The starting design is a 90-residue minibinder that lies against a bacterial DUF35 domain-containing protein, mainly using its first helix and first strand.

Target sequence: MESKSVQAPFEVDQHITAHSNYFAGKMGSKFYIALRDSKEILGVRCKTCSKVLWPPRETCGRCFSLLTEDDLVKIGPGGSVVSFTRVHYSEPIHPDVDAPLVYAVIQLDGADSGMTHLIGGVDPDQIEIGMRVTPVFIENRNGNILDIVYFKPE

Starting design: GDFFDMDLEEILQLVMMLVLAALANGDGEFDMLIFEFKNKDGSRIIIRIELDKKNKFSIEVFFSEDDDDKKELMVAFFDGNYFEFYEFHH

A model of the two together, with the target as the first chain:
Amino acid sequence: MESKSVQAPFEVDQHITAHSNYFAGKMGSKFYIALRDSKEILGVRCKTCSKVLWPPRETCGRCFSLLTEDDLVKIGPGGSVVSFTRVHYSEPIHPDVDAPLVYAVIQLDGADSGMTHLIGGVDPDQIEIGMRVTPVFIENRNGNILDIVYFKPE
Amino acid sequence: GDFFDMDLEEILQLVMMLVLAALANGDGEFDMLIFEFKNKDGSRIIIRIELDKKNKFSIEVFFSEDDDDKKELMVAFFDGNYFEFYEFHH
Repeated sequence: MESKSVQAPFEVDQHITAHSNYFAGKMGSKFYIALRDSKEILGVRCKTCSKVLWPPRETCGRCFSLLTEDDLVKIGPGGSVVSFTRVHYSEPIHPDVDAPLVYAVIQLDGADSGMTHLIGGVDPDQIEIGMRVTPVFIENRNGNILDIVYFKPE
Repeated sequence: GDFFDMDLEEILQLVMMLVLAALANGDGEFDMLIFEFKNKDGSRIIIRIELDKKNKFSIEVFFSEDDDDKKELMVAFFDGNYFEFYEFHH
């Protein structure tokens, strides 16, 4: 019998079932081409609320204005760690240790939102909120987010 | 912004990166991964990923303001192609 780790007994509102086409369309294509060919990270600026968002998208999540390719802007490539995580294993199932993997939410320079990616090239114990980081790119890029191997301290 | 102020596109990107991290650890060599993101104010988002079968994931997202109080924000299922997720409101 599987058990839920945490119940939400007080309020359980509507459940939303969704499928997502991650980075689909012309916006995604331009983002991946810039990343692959130029090592550039593109966000999108909402002309209504002035927020610069990543990942690129066709609707502003804050004010719902339509966004187009003309709204794409270069961000980063460096940024600051807003939050980070380490891998934990839950007893009693099966403790496999692949720690210390550290993933961080990184606010890229010029952006009002964050990108989540691996942190490397540093002792995990030295990672802290506010740390400045810069991406490390693979040599033979494929046009996906893993063209960034990890972010490392500046 | 702080981590808790993420919109849906940011949350989906976060979840996708953690699934990719799980897959990169070797095929089927883990049963459960726990990711904990701390905000500057000490609150935390905890993401628990269970691997039921190869390429099938159960993902639970919790919010915690202190060590003893966790609220479930989302449960998601990923079958290698599609996400199905459920949000909880408190």

The binder's helix runs past target Arg57, Thr116 and Tyr103, while its strand follows the target from Ser83 to Ile93. All structures and outcomes here are computed, and none is measured.

## Mutant 1

With L18R/N25P/I34L/Y82A, computed binding goes down sharply. Binder Leu18 originally rests on target Tyr103, and Ile34 pairs backbones with target His88. The mutant has no reliable pose. A buried charge or a helix-breaking proline could be responsible.

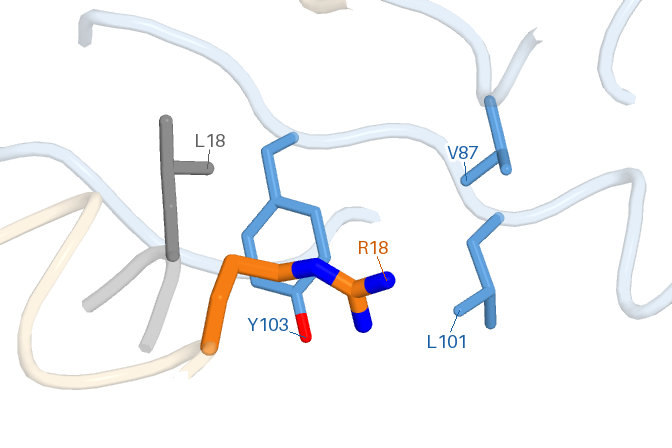
L18R overlaid on the earlier pose, with the old side chain gray, the new one orange, and target Val87, Leu101 and Tyr103 blue. The close-ups each come from a single predicted structure, whose polar contacts are dashed; the text goes by what most predictions agree on, which may be fewer bonds.

## Mutant 2

L33S leaves predicted binding about level and is not kept. The pose shifts, and serine only grazes target Tyr89, where leucine sat snugly, so that contact seems dispensable.

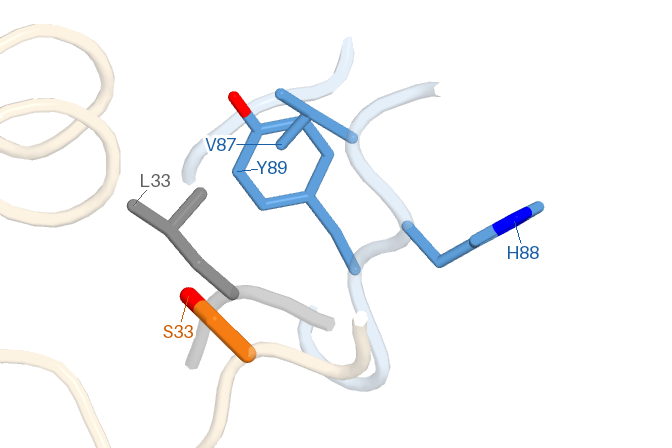
L33S beside target Val87, His88 and Tyr89.

## Mutant 3

F35V is predicted to bind worse. The binder's ring covers target Thr85 and Val87. Valine, probably too short to replace it, yields no dependable pose.

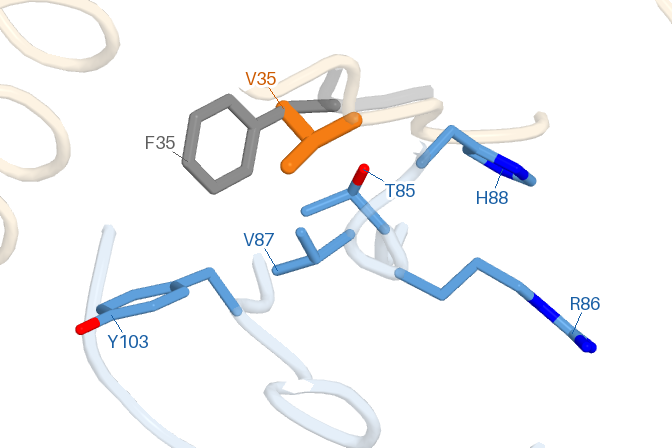
F35V overlaid on the earlier pose, near target Thr85, Val87 and Tyr103.

## Mutant 4

The predicted effect of E10L/A21W/F37Y/Y86V is negative. Binder Glu10 originally hydrogen-bonds to target Gly114's backbone, Ala21 meets target Tyr103, and Phe37 nestles against target Phe84 and Val105. The mutant's placement is uncertain, and no single change can be blamed.

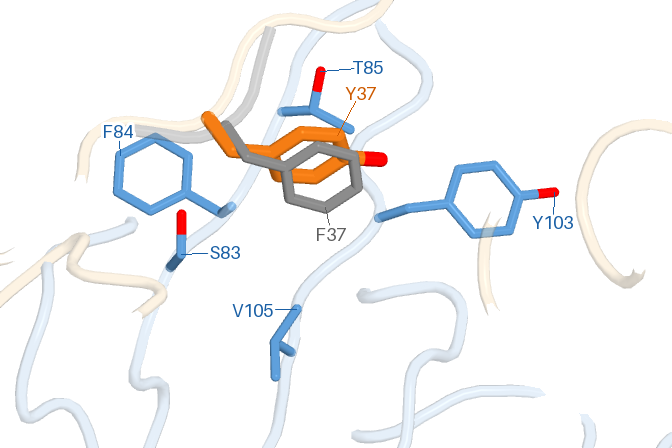
F37Y overlaid on the earlier pose, near target Phe84, Thr85 and Val105.

## Mutant 5

M17T/N25E/E72L/Y82S is predicted to diminish binding greatly. Of the replaced binder residues, only Met17 has firm contacts, with target Thr116 and His117. Losing its long, greasy side chain may explain why no convincing pose emerges.

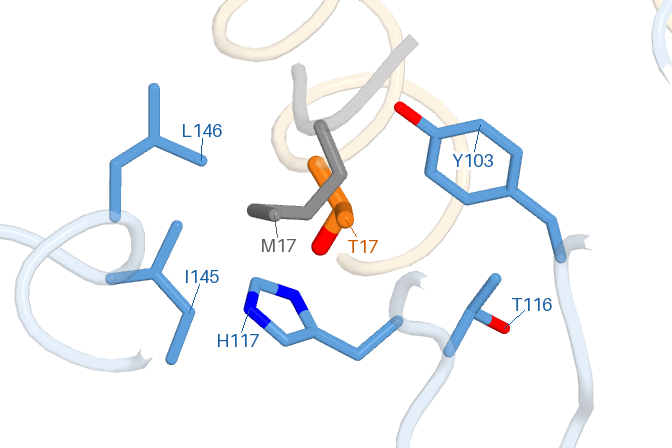
M17T near target Thr116, His117 and Ile145.

## Mutant 6

Computed binding goes down with G1A/E9D/I34V/E87K. Binder Glu9 lies against target Pro55 and Arg57, which the shorter aspartate may struggle to reach, though the new pose is too uncertain to tell.

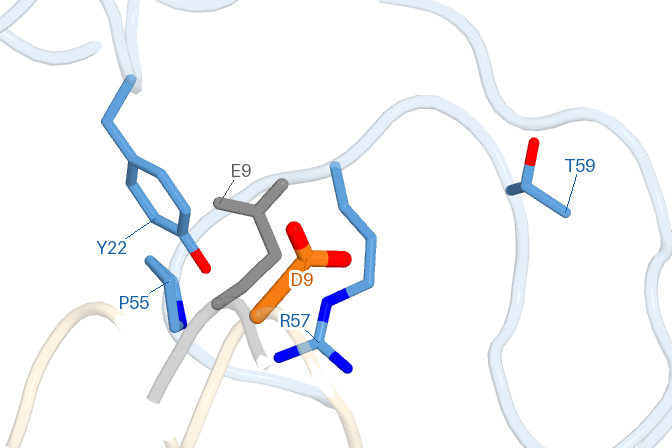
E9D near target Tyr22, Pro55 and Arg57.

## Mutant 7

D7E/F83Y/F88R is predicted to bind worse. Binder Asp7 forms a salt bridge with target Arg57, while both phenylalanines are peripheral. Glutamate keeps the charge, and without a trustworthy pose the contacts leave the drop unexplained.

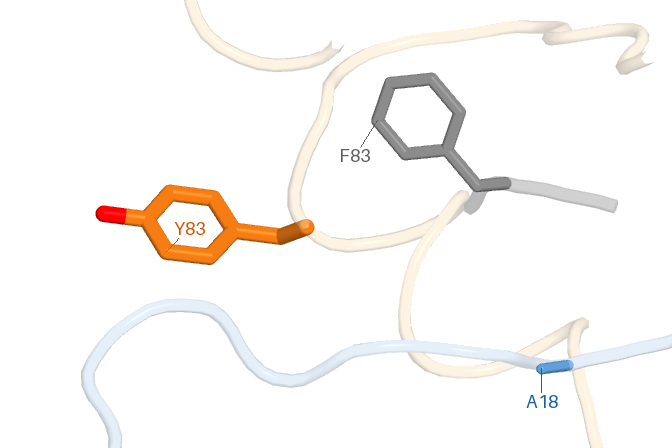
F83Y overlaid on the earlier pose, near target Ala18.

## Mutant 8

M16Y is predicted to boost binding, and it replaces the starting design as the best design so far. Binder Met16 has no lasting contact, whereas tyrosine reaches target Ser20 and Ile145. The pose adjusts, bringing binder Met17 onto target Tyr103 and binder Leu20 onto target Leu146. The ring appears to widen the helix's contact face.

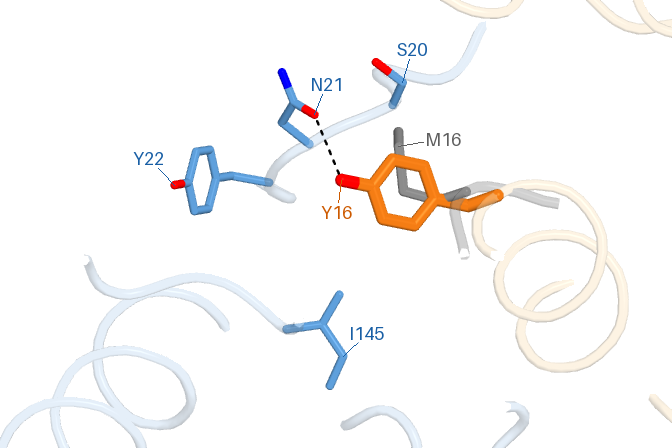
M16Y beside target Ser20, Tyr22 and Ile145.

## Mutant 9

E10K/L18I/E36K/F37M has a strongly negative predicted effect. Binder Leu18 and Phe37 both lean on target Tyr103 beforehand, and Glu10 on target Ser113. The mutant cannot be placed reliably; reshaped hydrophobic contacts and reversed charges are both plausible causes.

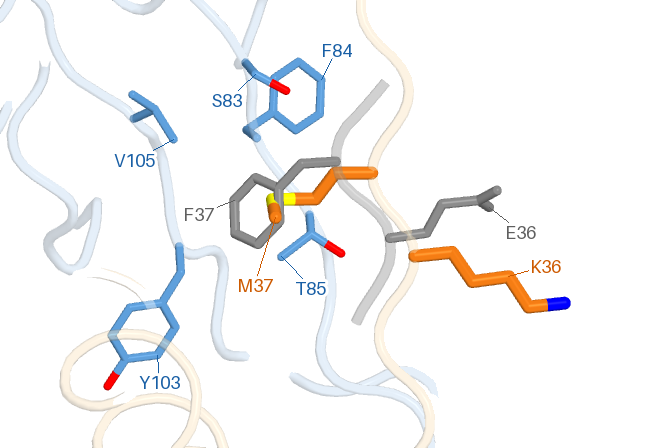
F37M and E36K overlaid on the earlier pose, near target Phe84, Thr85 and Tyr103.

## Mutant 10

Computed binding goes up with A21L/N25Q/Y82K/Y86L, and all four changes carry forward. Where binder Ala21 touches only target Tyr103, leucine also reaches Thr116, His117 and Leu118 in a shifted pose. Binder position 25 trades a hydrogen bond with target Tyr89 for contact with Leu118. The other two new residues make no steady contact, so fuller packing along the helix is the likeliest explanation.

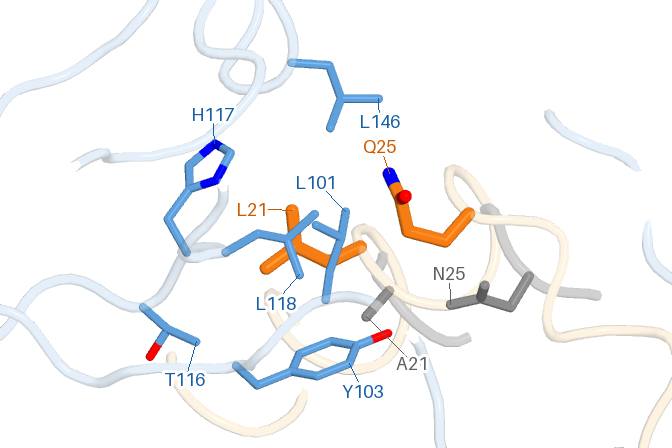
A21L and N25Q near target Tyr103, His117 and Leu118, with the old binder overlaid on the new pose.

## Mutant 11

F35K is predicted to bind far worse. Binder Phe35 sits on target Thr85, Val87 and Tyr103, and lysine gives no credible pose. This largely nonpolar patch probably offers a charge little compensation for leaving water.

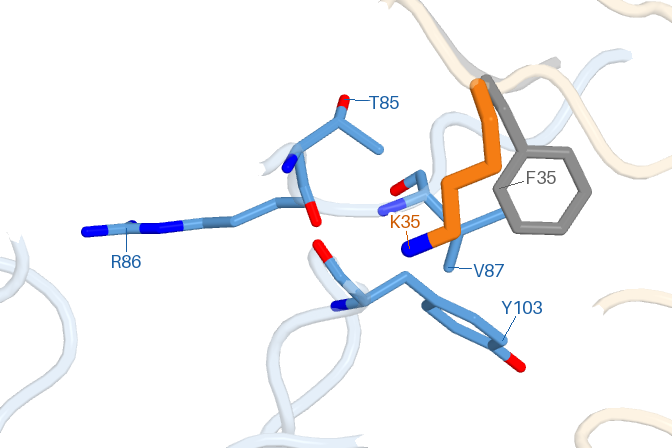
F35K overlaid on the earlier pose, near target Thr85, Val87 and Tyr103.

## Mutant 12

The predicted effect of E36D/E72L/F85L is positive, making this the best design so far. Binder position 36 keeps its backbone hydrogen bond to target Thr85, and neither new leucine engages the target. Binder Leu18 gains contact with target Thr116, but the contacts do not clearly explain the improvement.

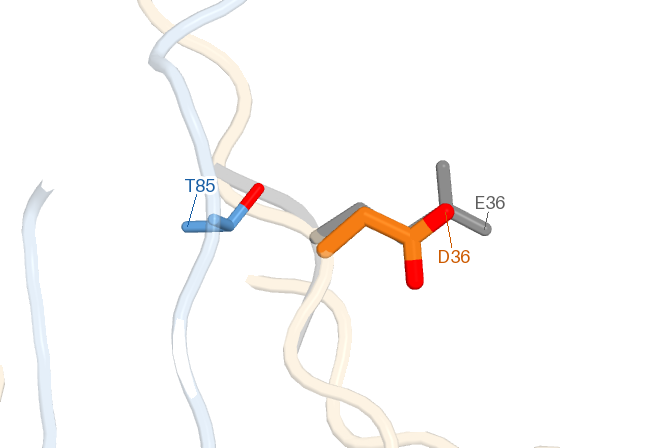
E36D beside target Thr85.

## Mutant 13

Computed binding goes down steeply with F3M/A22G/F37V/K53H. Binder Phe3 and Phe37 both cover target Val105, with Phe37 also spanning target Ser83 to Thr85. No clear pose survives, perhaps because both rings are gone or because glycine loosens the helix.

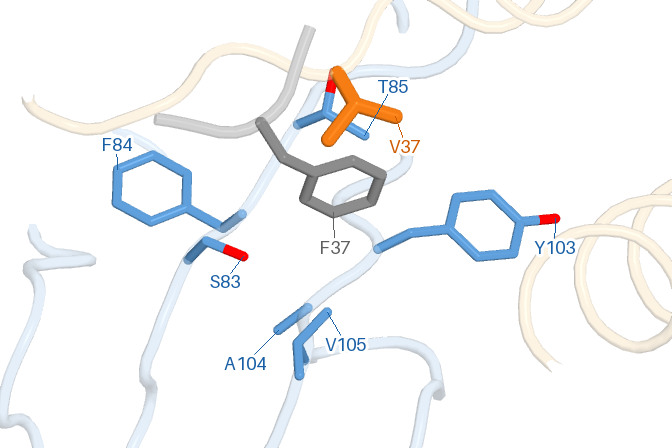
F37V near target Phe84, Tyr103 and Val105.

## Mutant 14

L14K/F30Q/D52H/F78Y is predicted to bind much worse. Binder Lys14 retains leucine's contact with target Thr116 and adds a hydrogen bond to target Gly114's backbone. However, the pose moves, and binder Leu21 leaves target Thr116 and Leu118. The new bond may not repay the lost packing and a partly buried charge.

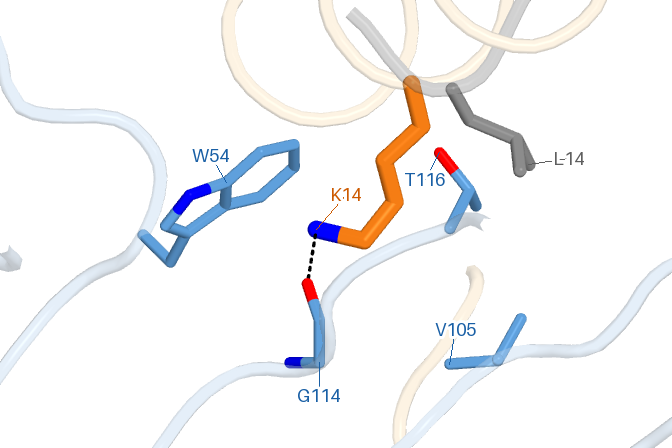
L14K beside target Trp54, Gly114 and Thr116.

## Mutant 15

E10L/L23V/D52E is predicted to diminish binding severely. Leucine cannot make binder Glu10's salt bridge to target Arg57 or its hydrogen bond to Ser113, and binder position 23 loses target His15. As the pose shifts, binder Asp7 also loses its bridge to Arg57. Binder Glu9 forms one instead, apparently without making up the difference.

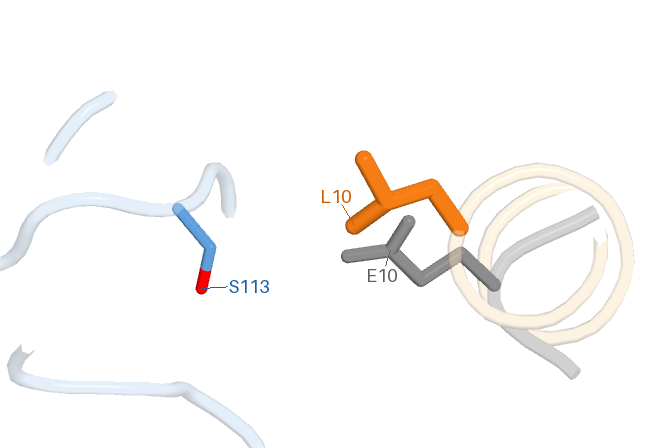
E10L near target Ser113, with the old binder overlaid on the new pose.

## Mutant 16

K54D makes little difference to computed binding and is set aside. Binder Lys54 only brushes target Gln14, and aspartate has no steady partner. Binder Leu23 slips off target His15, suggesting that this contact matters little.

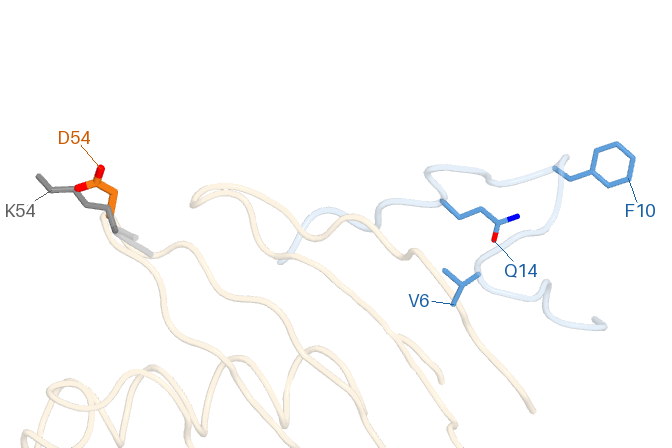
K54D near target Val6, Phe10 and Gln14.

## Mutant 17

The predicted effect of D7S/Q13N/D36E is neutral, so the best design so far stands. Binder position 7 loses its salt bridge to target Arg57, and the shorter Asn13 loses target Phe23 and Trp54. Binder Glu9 picks up a bridge to Arg57, which may compensate while Glu10 remains.

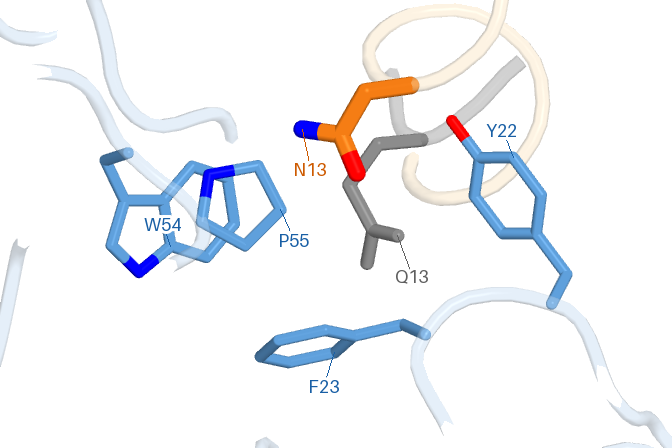
Q13N near target Tyr22, Phe23, Trp54 and Pro55.

## Mutant 18

D2F/L14N/D31K/K38E is predicted to bind better, and all four changes are kept. In a shifted pose, binder Phe2 takes over from Phe3 on target Val105. Binder Asn14 adds hydrogen bonds to target Gly114 and Thr116, without the length or charge of the earlier lysine.

On the binder's strand, the previously unengaged position 31 pairs backbones with target Glu91. Binder Glu38 keeps the bond to target Ser83, adding a backbone pairing with Phe84 and a salt bridge to Arg86. Any of these gains could contribute.

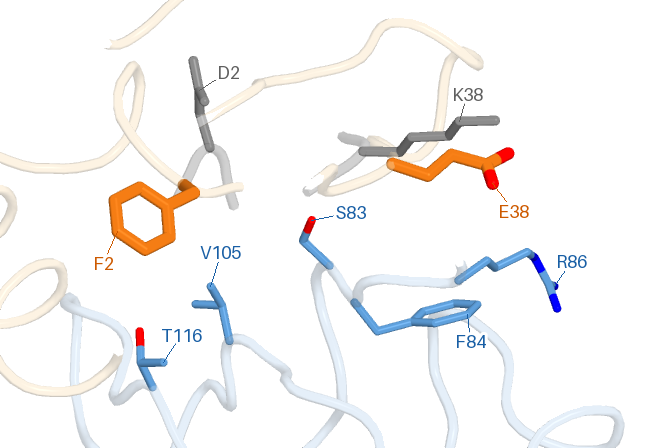
K38E and D2F near target Ser83, Phe84, Arg86 and Val105.

## What this target wants

Mutant 18 is the best design overall and is predicted to bind far better than the start. It carries D2F/L14N/M16Y/A21L/N25Q/D31K/E36D/K38E/E72L/Y82K/F85L/Y86L.

Final design: GFFFDMDLEEILQNVYMLVLLALAQGDGEFKMLIFDFENKDGSRIIIRIELDKKNKFSIEVFFSEDDDDKKLLMVAFFDGNKFELLEFHH

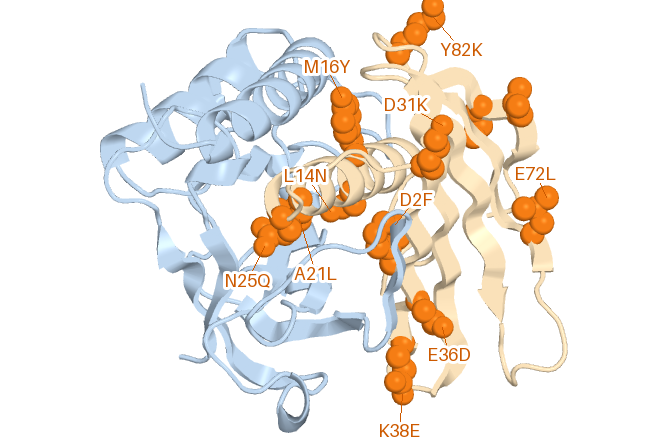
The final complex, with the target pale blue, the binder pale orange, and side chains that differ from the start as orange spheres.

The predictions favor a binder strand that pairs backbones with the target from Phe84 to Glu91 and sets aromatic rings beside target Thr85 and Tyr103. The evidence is clearest for binder Phe35, where valine and lysine each lower computed binding. Phe37 looks similarly important, though it is only ever changed alongside other residues.

On the binder's helix, they favor tyrosine at 16 and substantial hydrophobic side chains at 17, 18 and 21, facing target Tyr103, Thr116 to Leu118, and Ile145. Of these, only the tyrosine is tested alone. Grouped changes also point to glutamates at binder positions 10 and 38, opposite target Arg57 and Arg86, and a small, neutral hydrogen-bonding residue at 14.

Binder positions 33 and 54 appear tolerant. The changes to avoid, by these predictions, are those that shrink the aromatic anchors, put charge into the hydrophobic face or remove the acid at binder position 10.